# Refining a minibinder against an ASCH domain-containing protein

The target is an ASCH domain-containing protein from Chloroflexota.

Target sequence: MNPDEDDIQRAWQTYLAALPPDHPHRARPLPAAWSFGDSPEMADELGGLVCAGIKTATCSLMWGYEMGVDPMPQVGDLSLILDGRGRVMALIETVELRQRAYEDVDAVFAAEEGEDDRSLQSWREGHWRYFTRECQTLGRTFTPQAPLLCERFRLVWRAGEV

Starting binder sequence: MGRPPKPVKKLMQEVDKLSPEEQKIAHDYFKQLLEAGDNLKKIEEIVDDFKEKVKGNPEAFEKIGKLYLEMHLAYVARQ

In silico complex, binder last:
Amino acid sequence: MNPDEDDIQRAWQTYLAALPPDHPHRARPLPAAWSFGDSPEMADELGGLVCAGIKTATCSLMWGYEMGVDPMPQVGDLSLILDGRGRVMALIETVELRQRAYEDVDAVFAAEEGEDDRSLQSWREGHWRYFTRECQTLGRTFTPQAPLLCERFRLVWRAGEV
Amino acid sequence: MGRPPKPVKKLMQEVDKLSPEEQKIAHDYFKQLLEAGDNLKKIEEIVDDFKEKVKGNPEAFEKIGKLYLEMHLAYVARQ
């Protein structure tokens, strides 16, 4: 799946055009654009949960940031969330970052991540499968102690709102 | 689910397209790079070995082998 750069630019300009003239976001650069998960199907599903207000959190392996060239997210970052075709679904703002081991994630965070039935058990099962695949890519063995970056965000705007 | 860094996400997607045997070759290749650290002679040998193992699928080197190498070299340079 490739980002649709024209759609990304149009979505950002559409969002900005609806803001008051002195809104601080007008001074911000084009936000990073990305999708949840590693497949077009996950991007559609998880982005849809964000648009519905159900998904307000996400988590990532810290080891991926250690090995990658991309910077760690920071509180206040804006992100354009892409669907499975690389088109913008939403604008979100990162409001909290916290590092926790996989085994230390609790039921409150699992519910905020909003996936499946929102239970801790379902969260553990789904994330174990996902992070096992990511660890294989990183040359690591996934364990319950694996450090996660736990991120909370707020929905700023849904693309297509008129 | 998370937001892996762009090169990690790209590798996950491209490796998933490979056969199980080629996936193991790709994963072993990166493990060998990690073990080699900044030893350029060992890195070169590991890259040459990977090229030989995937010569029947030259896109594997272009899409996966090079990206793993670039990621490793960038990581080593920051250490």
């Amino acid at each position: 799946m490739n980002p649709d750069e024209d759609d990304i630019q149009r979505a950002w300009q559409t969002y900005l055009a609806a803001l008051p003239p002195d809104h601080p976001h007008r001074a911000r650069p084009l936000p990073a654009a990305w999708s949840f998960g590693d497949s077009p199907e996950m991007a559609d599903e998880l982005g849809g949960l964000v648009c519905a207000g159900i998904k307000t959190a996400t988590c990532s392996l810290m080891w991926g940031y250690e090995m990658g060239v991309d910077p760690m997210p920071q509180v206040g970052d804006l992100s354009l969330i892409l669907d499975g075709r690389g088109r913008v679904m939403a604008l979100i703002e990162t409001v909290e970052l916290r590092q926790r081991a996989y085994e230390d994630v609790d039921a409150v965070f699992a519910a905020e991540e909003g996936e499946d039935d929102r239970s801790l058990q379902s969260w553990r099962e789904g994330h174990w499968r996902y992070f096992t695949r990511e660890c294989q890519t990183l040359g690591r063995t996934f364990t319950p102690q694996a450090p996660l970056l736990c991120e909370r965000f707020r929905l700023v705007w849904r693309a297509g709102e008129v | 689910m998370g937001r892996p860094p762009k090169p990690v996400k790209k590798l996950m997607q491209e490796v998933d397209k490979l056969s199980p045997e080629e996936q193991k070759i790709a994963h072993d290749y990166f493990k060998q790079l990690l073990e080699a650290g900044d030893n350029l002679k060992k890195i070169e040998e590991i890259v040459d070995d990977f090229k030989e193992k995937v010569k029947g699928n030259p896109e594997a080197f272009e899409k996966i082998g090079k990206l793993y190498l670039e990621m490793h070299l960038a990581y080593v340079a920051r250490q």

Every structure and outcome here is predicted rather than measured, so real binding may differ.

1. We begin with Arg3→Leu, Val8→Thr, Met12→Phe and His27→Asn, and predicted affinity falls far below that of the starting design, our baseline. The mutant cannot be placed reliably, so we can read only the old contacts. Binder Arg3 forms a salt bridge with target Glu151, which leucine cannot do. Val8, Met12 and His27 touch the target helix spanning Tyr130 to Leu138. Any of these changes could be responsible, and none is kept.

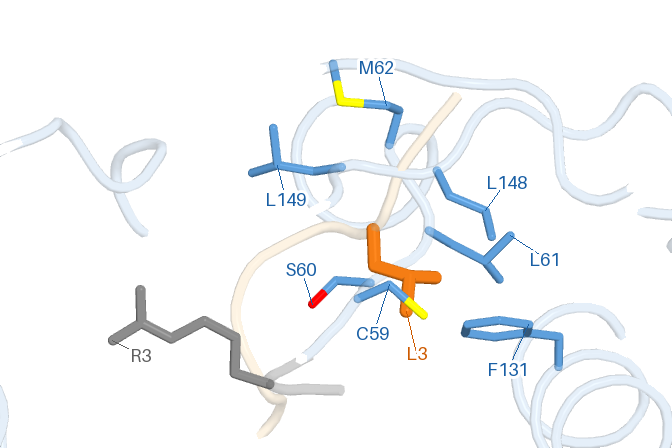
Arg3→Leu, laid onto the earlier design's pose near target Cys59, Ser60 and Phe131, with the old side chain gray, the new one orange and target residues blue. In every panel, a dashed line is a polar contact in that particular model; the text follows the consensus of the predictions, so the two can differ.

2. With Pro4→Val and Leu33→Ile, the binder is predicted to bind more tightly. Pro4 only grazes target Tyr130 and Glu134, whereas valine rests against Tyr130, plausibly a better hydrophobic fit. Position 33 has no lasting target contact either way. That makes valine the likelier contributor, although the changes are not separated. Both enter the baseline.

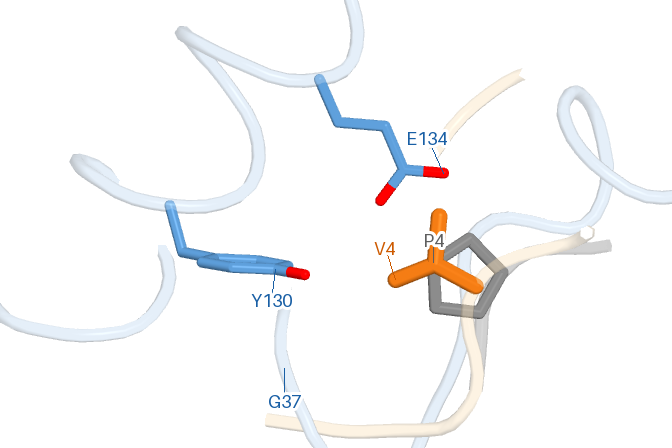
Pro4→Val with target Gly37, Tyr130 and Glu134.

3. Next come Leu11→Phe and Gln13→Glu, and predicted affinity decreases sharply. Phenylalanine meets target Thr137 just as leucine does. Gln13 hydrogen-bonds to the backbone of target Asp38, while glutamate bonds to the backbone of the target's Met1 instead. Binder Val4 and Met12 also lose touch with target Tyr130. A negative charge near Asp38 may be unwelcome, and the baseline stands.

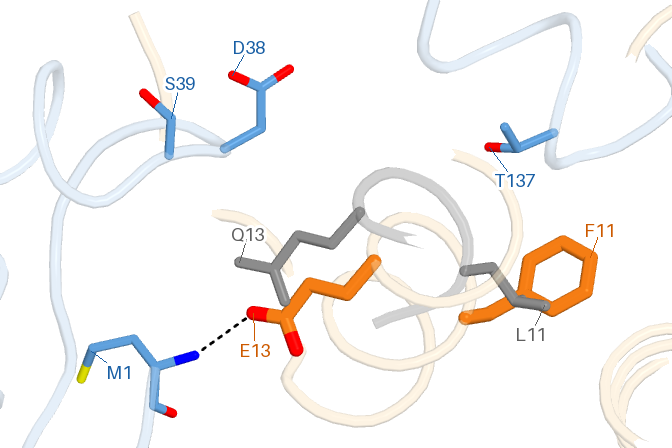
Gln13→Glu and Leu11→Phe with target Met1, Asp38, Ser39 and Thr137.

4. The mutant carrying Val4→Ile and Leu34→Tyr is predicted to bind better. Isoleucine, one carbon larger, keeps target Tyr130 and also reaches Glu134. Tyrosine retains leucine's contact with target Gly139 and Arg140 and adds a hydrogen bond to that arginine. Either larger side chain may fill its site more fully, and both carry forward.

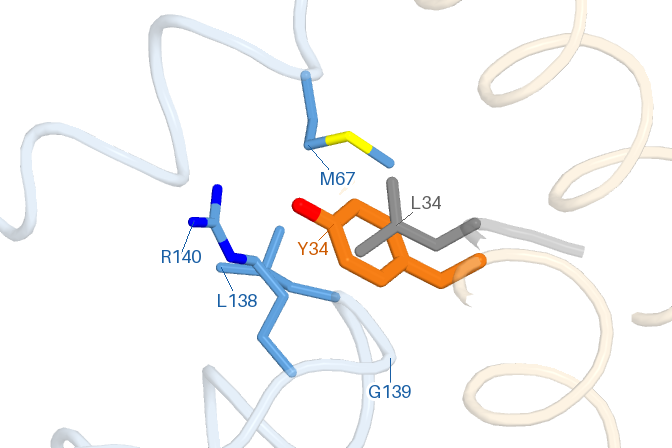
Leu34→Tyr with target Met67, Leu138, Gly139 and Arg140.

5. Now we combine Pro7→Leu, Pro20→Lys, Lys31→Arg and Leu67→Pro, and predicted affinity rises. Lys31 only brushes target Gly139, while the longer arginine hydrogen-bonds to Thr141. Position 7 trades contact with target Gly68 for a faint touch on Val69, and binder positions 20 and 67 make no regular contact. Elsewhere, binder Ile4 picks up target Asp38. The new bond may help, but the credit cannot be divided. This mutant becomes the baseline.

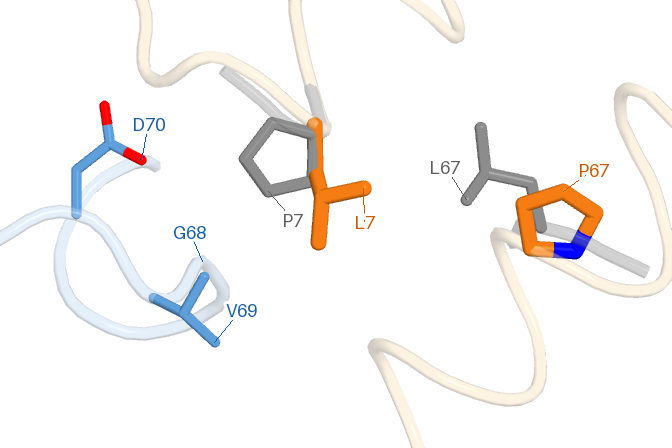
Pro7→Leu and Leu67→Pro with target Gly68, Val69 and Asp70.

6. Lys6→Val with Phe30→Leu is predicted to bind more weakly. Valine keeps the backbone hydrogen bond to target Asp70 but loses lysine's packing there, along with a positive charge beside an acid. Leucine still touches target Thr137 in place of the larger ring. Lost charge or lost bulk could be the cause, and we keep neither change.

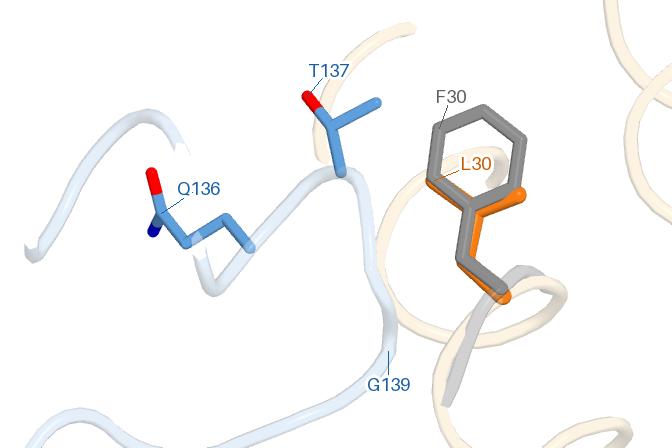
Phe30→Leu with target Gln136, Thr137 and Gly139.

7. For Pro5→Arg and Leu11→Arg, predicted affinity decreases. Proline lies against target Gly64, Tyr65 and Asp70, and arginine lets go of Gly64. At position 11, hydrophobic contact with target Thr137 becomes a hydrogen bond to its backbone. Salt bridges appear elsewhere, but binder Gly2 and Arg3 lose backbone bonds to the target strand from Thr58 to Ser60. Proline may help shape that segment, and the baseline stays.

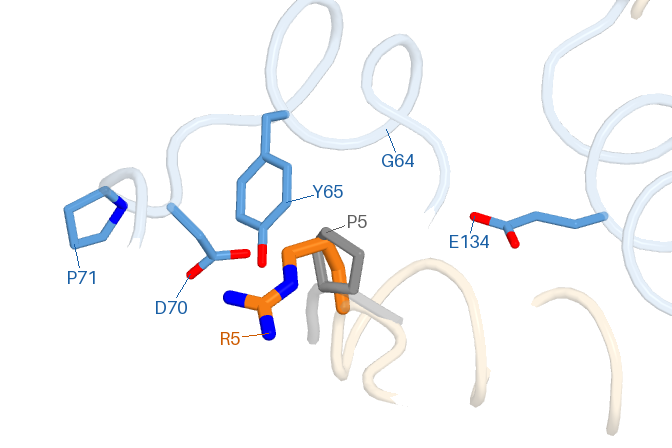
Pro5→Arg with target Gly64, Tyr65, Asp70, Pro71 and Glu134.

8. We try Gly2→Met, Arg3→Phe, Phe30→Leu and Tyr34→Thr together, and the mutant is predicted to bind far worse. Met2 gains hydrophobic contacts but gives up glycine's backbone bonds to target Thr58, Cys59 and Tyr130. Phe3 takes over the bonds to Thr58 and Cys59 while losing the one to Ser60, suggesting that the chain has slipped. Leu30 keeps target Thr137, but the short Thr34 loses Met67 and Arg140. All are discarded.

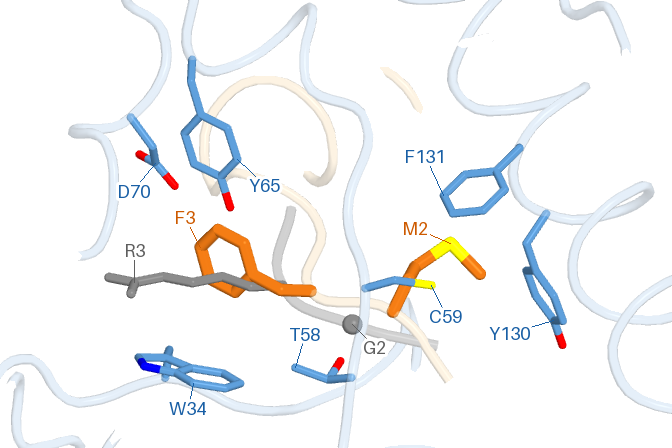
Gly2→Met and Arg3→Phe with target Trp34, Thr58, Cys59, Tyr130 and Phe131.

9. Predicted affinity falls steeply with Met1→Glu and Met71→Gln. Binder Met1 nestles among target Met42, Glu115, Gly126, His127 and Tyr130. Glutamate keeps only part of that packing and brings its charge close to Glu115, where repulsion is likely. Gln71 merely skims target Met67, which methionine contacts properly. Both changes put polar groups where a greasy chain seems to fit, and the baseline holds.

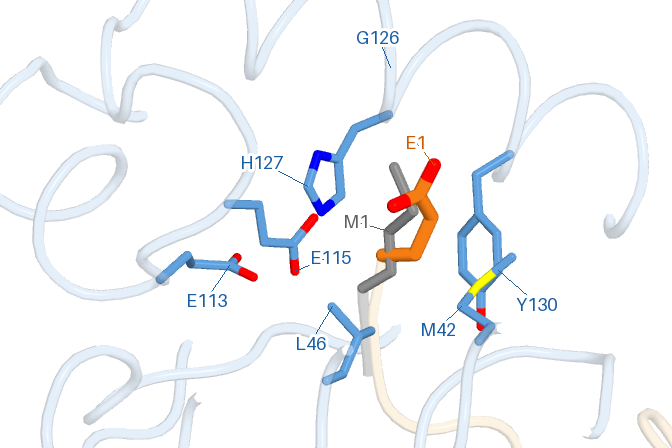
Met1→Glu with target Met42, Glu113, Glu115, His127 and Tyr130.

10. Tyr34→Phe and Arg78→Lys leave predicted affinity about the same. Phenylalanine loses the hydrogen bond to target Arg140 but still lies against Met67, Gly139 and Arg140. Lysine keeps arginine's bond to the backbone of target Glu66, though not those to Met67 and Gly68. Unless the effects cancel, the lost bonds matter little, and the ring may be what counts at position 34. The baseline is unchanged.

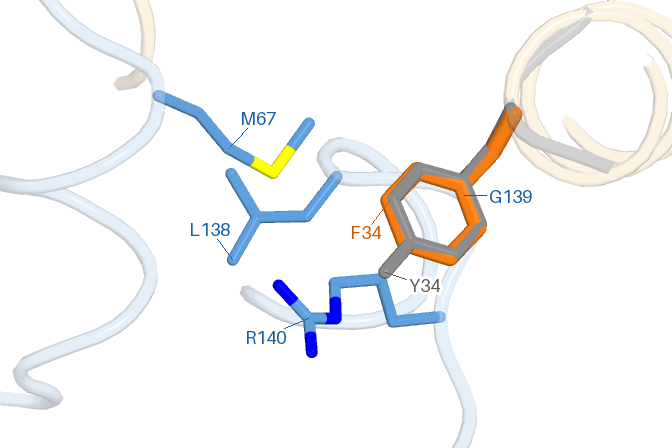
Tyr34→Phe with target Met67, Leu138, Gly139 and Arg140.

11. With Val8→Ile and Met71→Ser, the mutant is predicted to bind much more weakly. Isoleucine adds target Glu134 to valine's contact with Leu138, but binder Ile4 loses Glu134 and Gly2 loses its bonds to the target strand, perhaps through crowding. Serine replaces methionine's packing against target Met67 with a hydrogen bond to its backbone, possibly a poor exchange. Neither change is retained.

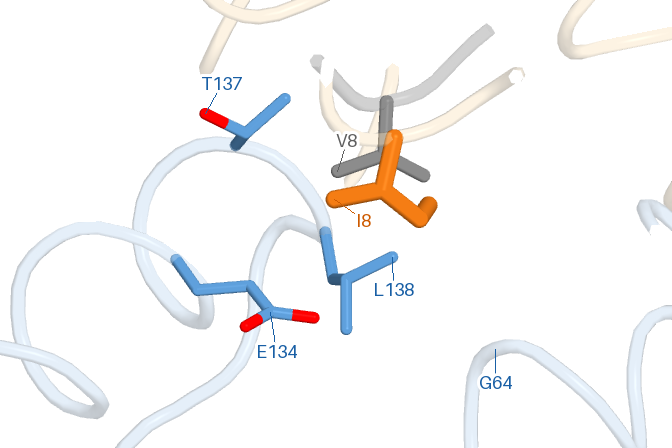
Val8→Ile with target Gly64, Glu134, Thr137 and Leu138.

12. Here we make Leu7→Ile, Lys9→Leu, Arg31→Asn and Tyr34→Glu, and predicted affinity decreases. Position 7 stays marginal. Leu9 touches target Asp38 but cannot supply lysine's hydrogen bonds to Ser35 and Gly37. Asn31 bonds to the backbone of target Gly139 instead of Thr141. Glu34 forms a salt bridge with target Arg140 but loses Met67. The bridge apparently does not offset the losses, so the baseline remains.

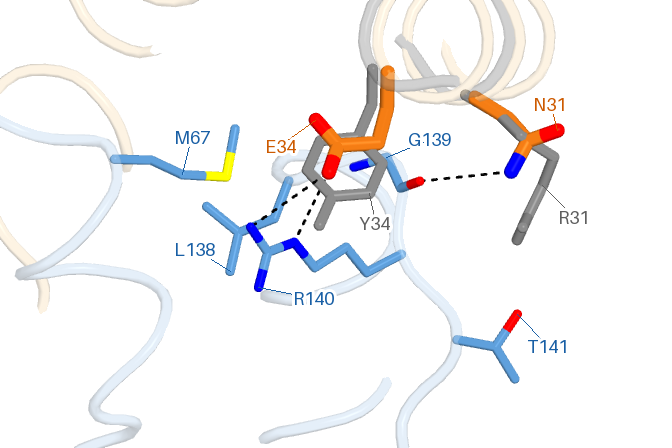
Tyr34→Glu and Arg31→Asn with target Met67, Gly139, Arg140 and Thr141.

13. The pair Ile4→Met and Phe30→Leu is predicted to bind worse. Methionine keeps target Asp38, Tyr130 and Glu134, and leucine keeps Thr137, so these contacts do not explain the drop. Elsewhere, binder Pro5, Lys6 and Met12 each give up some packing. Every mutant containing Leu30 has fared worse, which casts suspicion on it, though it never appears alone. We stay with the baseline.

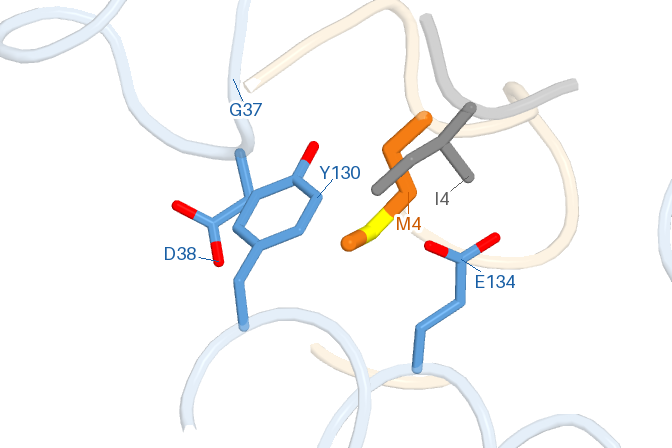
Ile4→Met with target Gly37, Asp38, Tyr130 and Glu134.

14. When we introduce Pro5→Leu and His27→Asn, predicted affinity falls. Leucine meets target Gly64, Tyr65 and Asp70 as proline does, and asparagine still touches Gln136, so the contacts say little. Neighbouring binder Lys6 does lose its packing against target Asp70. As with Arg5, the missing rigidity of proline may be the cost. Both changes are dropped.

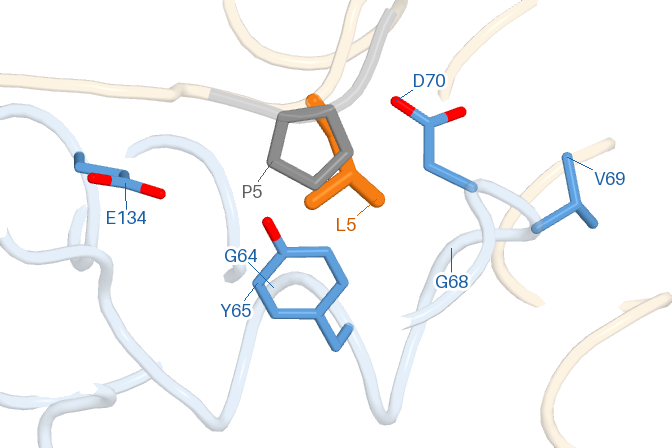
Pro5→Leu with target Gly64, Tyr65, Asp70 and Glu134.

15. His27→Tyr with Met71→Tyr is predicted to bind more weakly. Tyr27 preserves the contact with target Gln136. Tyr71 keeps target Met67, bonds to its backbone and reaches Gly68 too. These added contacts offer no explanation for the decline, although the rigid rings may fit less comfortably. The baseline is retained.

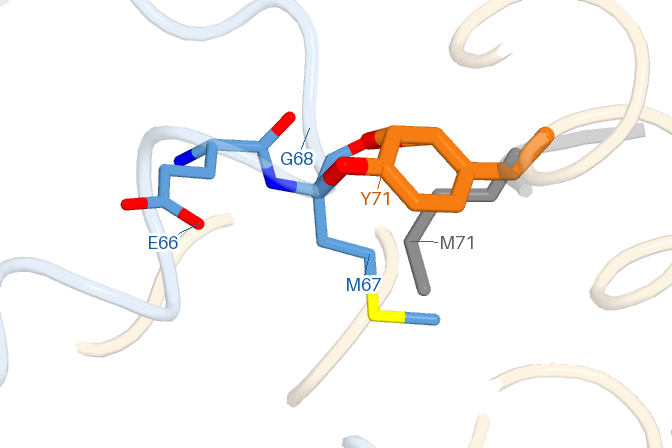
Met71→Tyr with target Glu66, Met67 and Gly68.

16. With Met12→Trp and His27→Ala, predicted affinity decreases. Tryptophan keeps target Asp38, Arg133 and Glu134 but swaps Thr137 for Tyr130, and binder Ile4 loses Glu134. Alanine is too short to hold target Gln136. Binder Asp16 gains a salt bridge with target Arg133 but also approaches the like-charged Asp38. Too much bulk at position 12 or too little at 27 could explain the result, and the baseline stands.

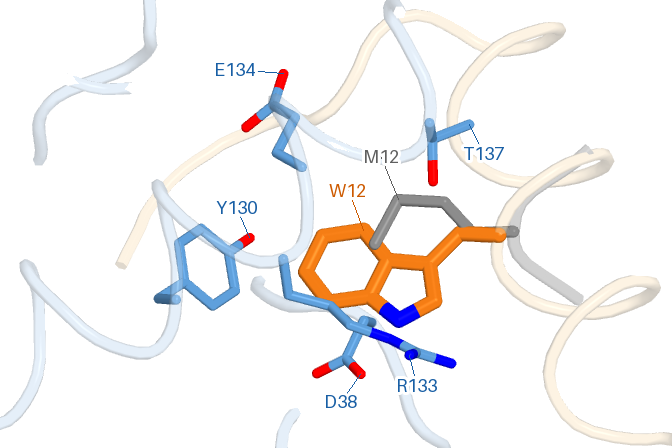
Met12→Trp with target Asp38, Tyr130, Arg133, Glu134 and Thr137.

The best design is therefore mutant 5, which is predicted to bind far better than the start, with a confidently modelled interface. It differs from the start at Ile4, Leu7, Lys20, Arg31, Ile33, Tyr34 and Pro67.

Final binder sequence: MGRIPKLVKKLMQEVDKLSKEEQKIAHDYFRQIYEAGDNLKKIEEIVDDFKEKVKGNPEAFEKIGKPYLEMHLAYVARQ

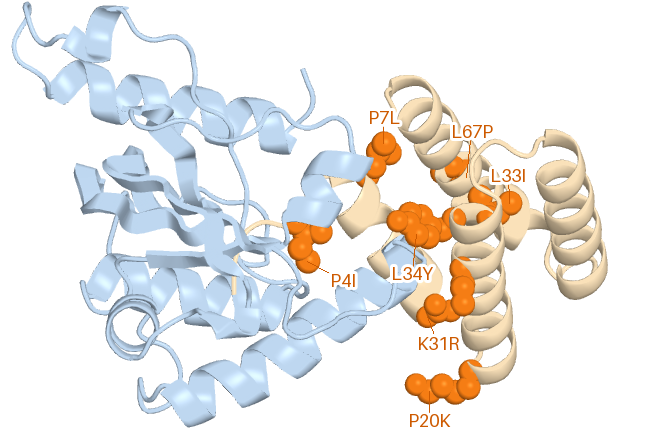
The whole final complex, with the target pale blue, the binder pale orange and the side chains that differ from the start as orange spheres.

So what does this target want? Because the changes come in groups, each preference is an inference. The predictions favor an N-terminal segment that fits closely: hydrophobic Met1 by target Met42, His127 and Tyr130, then tiny Gly2 and Arg3 bonding through their backbones to the strand from Thr58 to Ser60. A branched hydrophobic residue at position 4 covers target Tyr130 and Glu134, followed by rigid Pro5.

Along the binder's helices, the predictions favor Lys6 by target Asp70 and Lys9 by Ser35 and Gly37. Moderately sized hydrophobic residues at 8, 11 and 12, with His27 and Phe30, line the target helix from Arg133 to Leu138, where binder Tyr68 also sits. Arg31 reaches target Thr141, an aromatic ring at 34 spans Met67 and Arg140, and Met71 and Tyr75 lie against Met67. Position 78 seems to accept arginine or lysine.

The predictions argue against acids at binder positions 1 and 13, extra bulk at 2, 8, 11 and 12, and trading hydrophobic packing at 34 or 71 for a polar bond. Above all, they favor preserving the fit of the N-terminal segment over adding contacts that disturb it.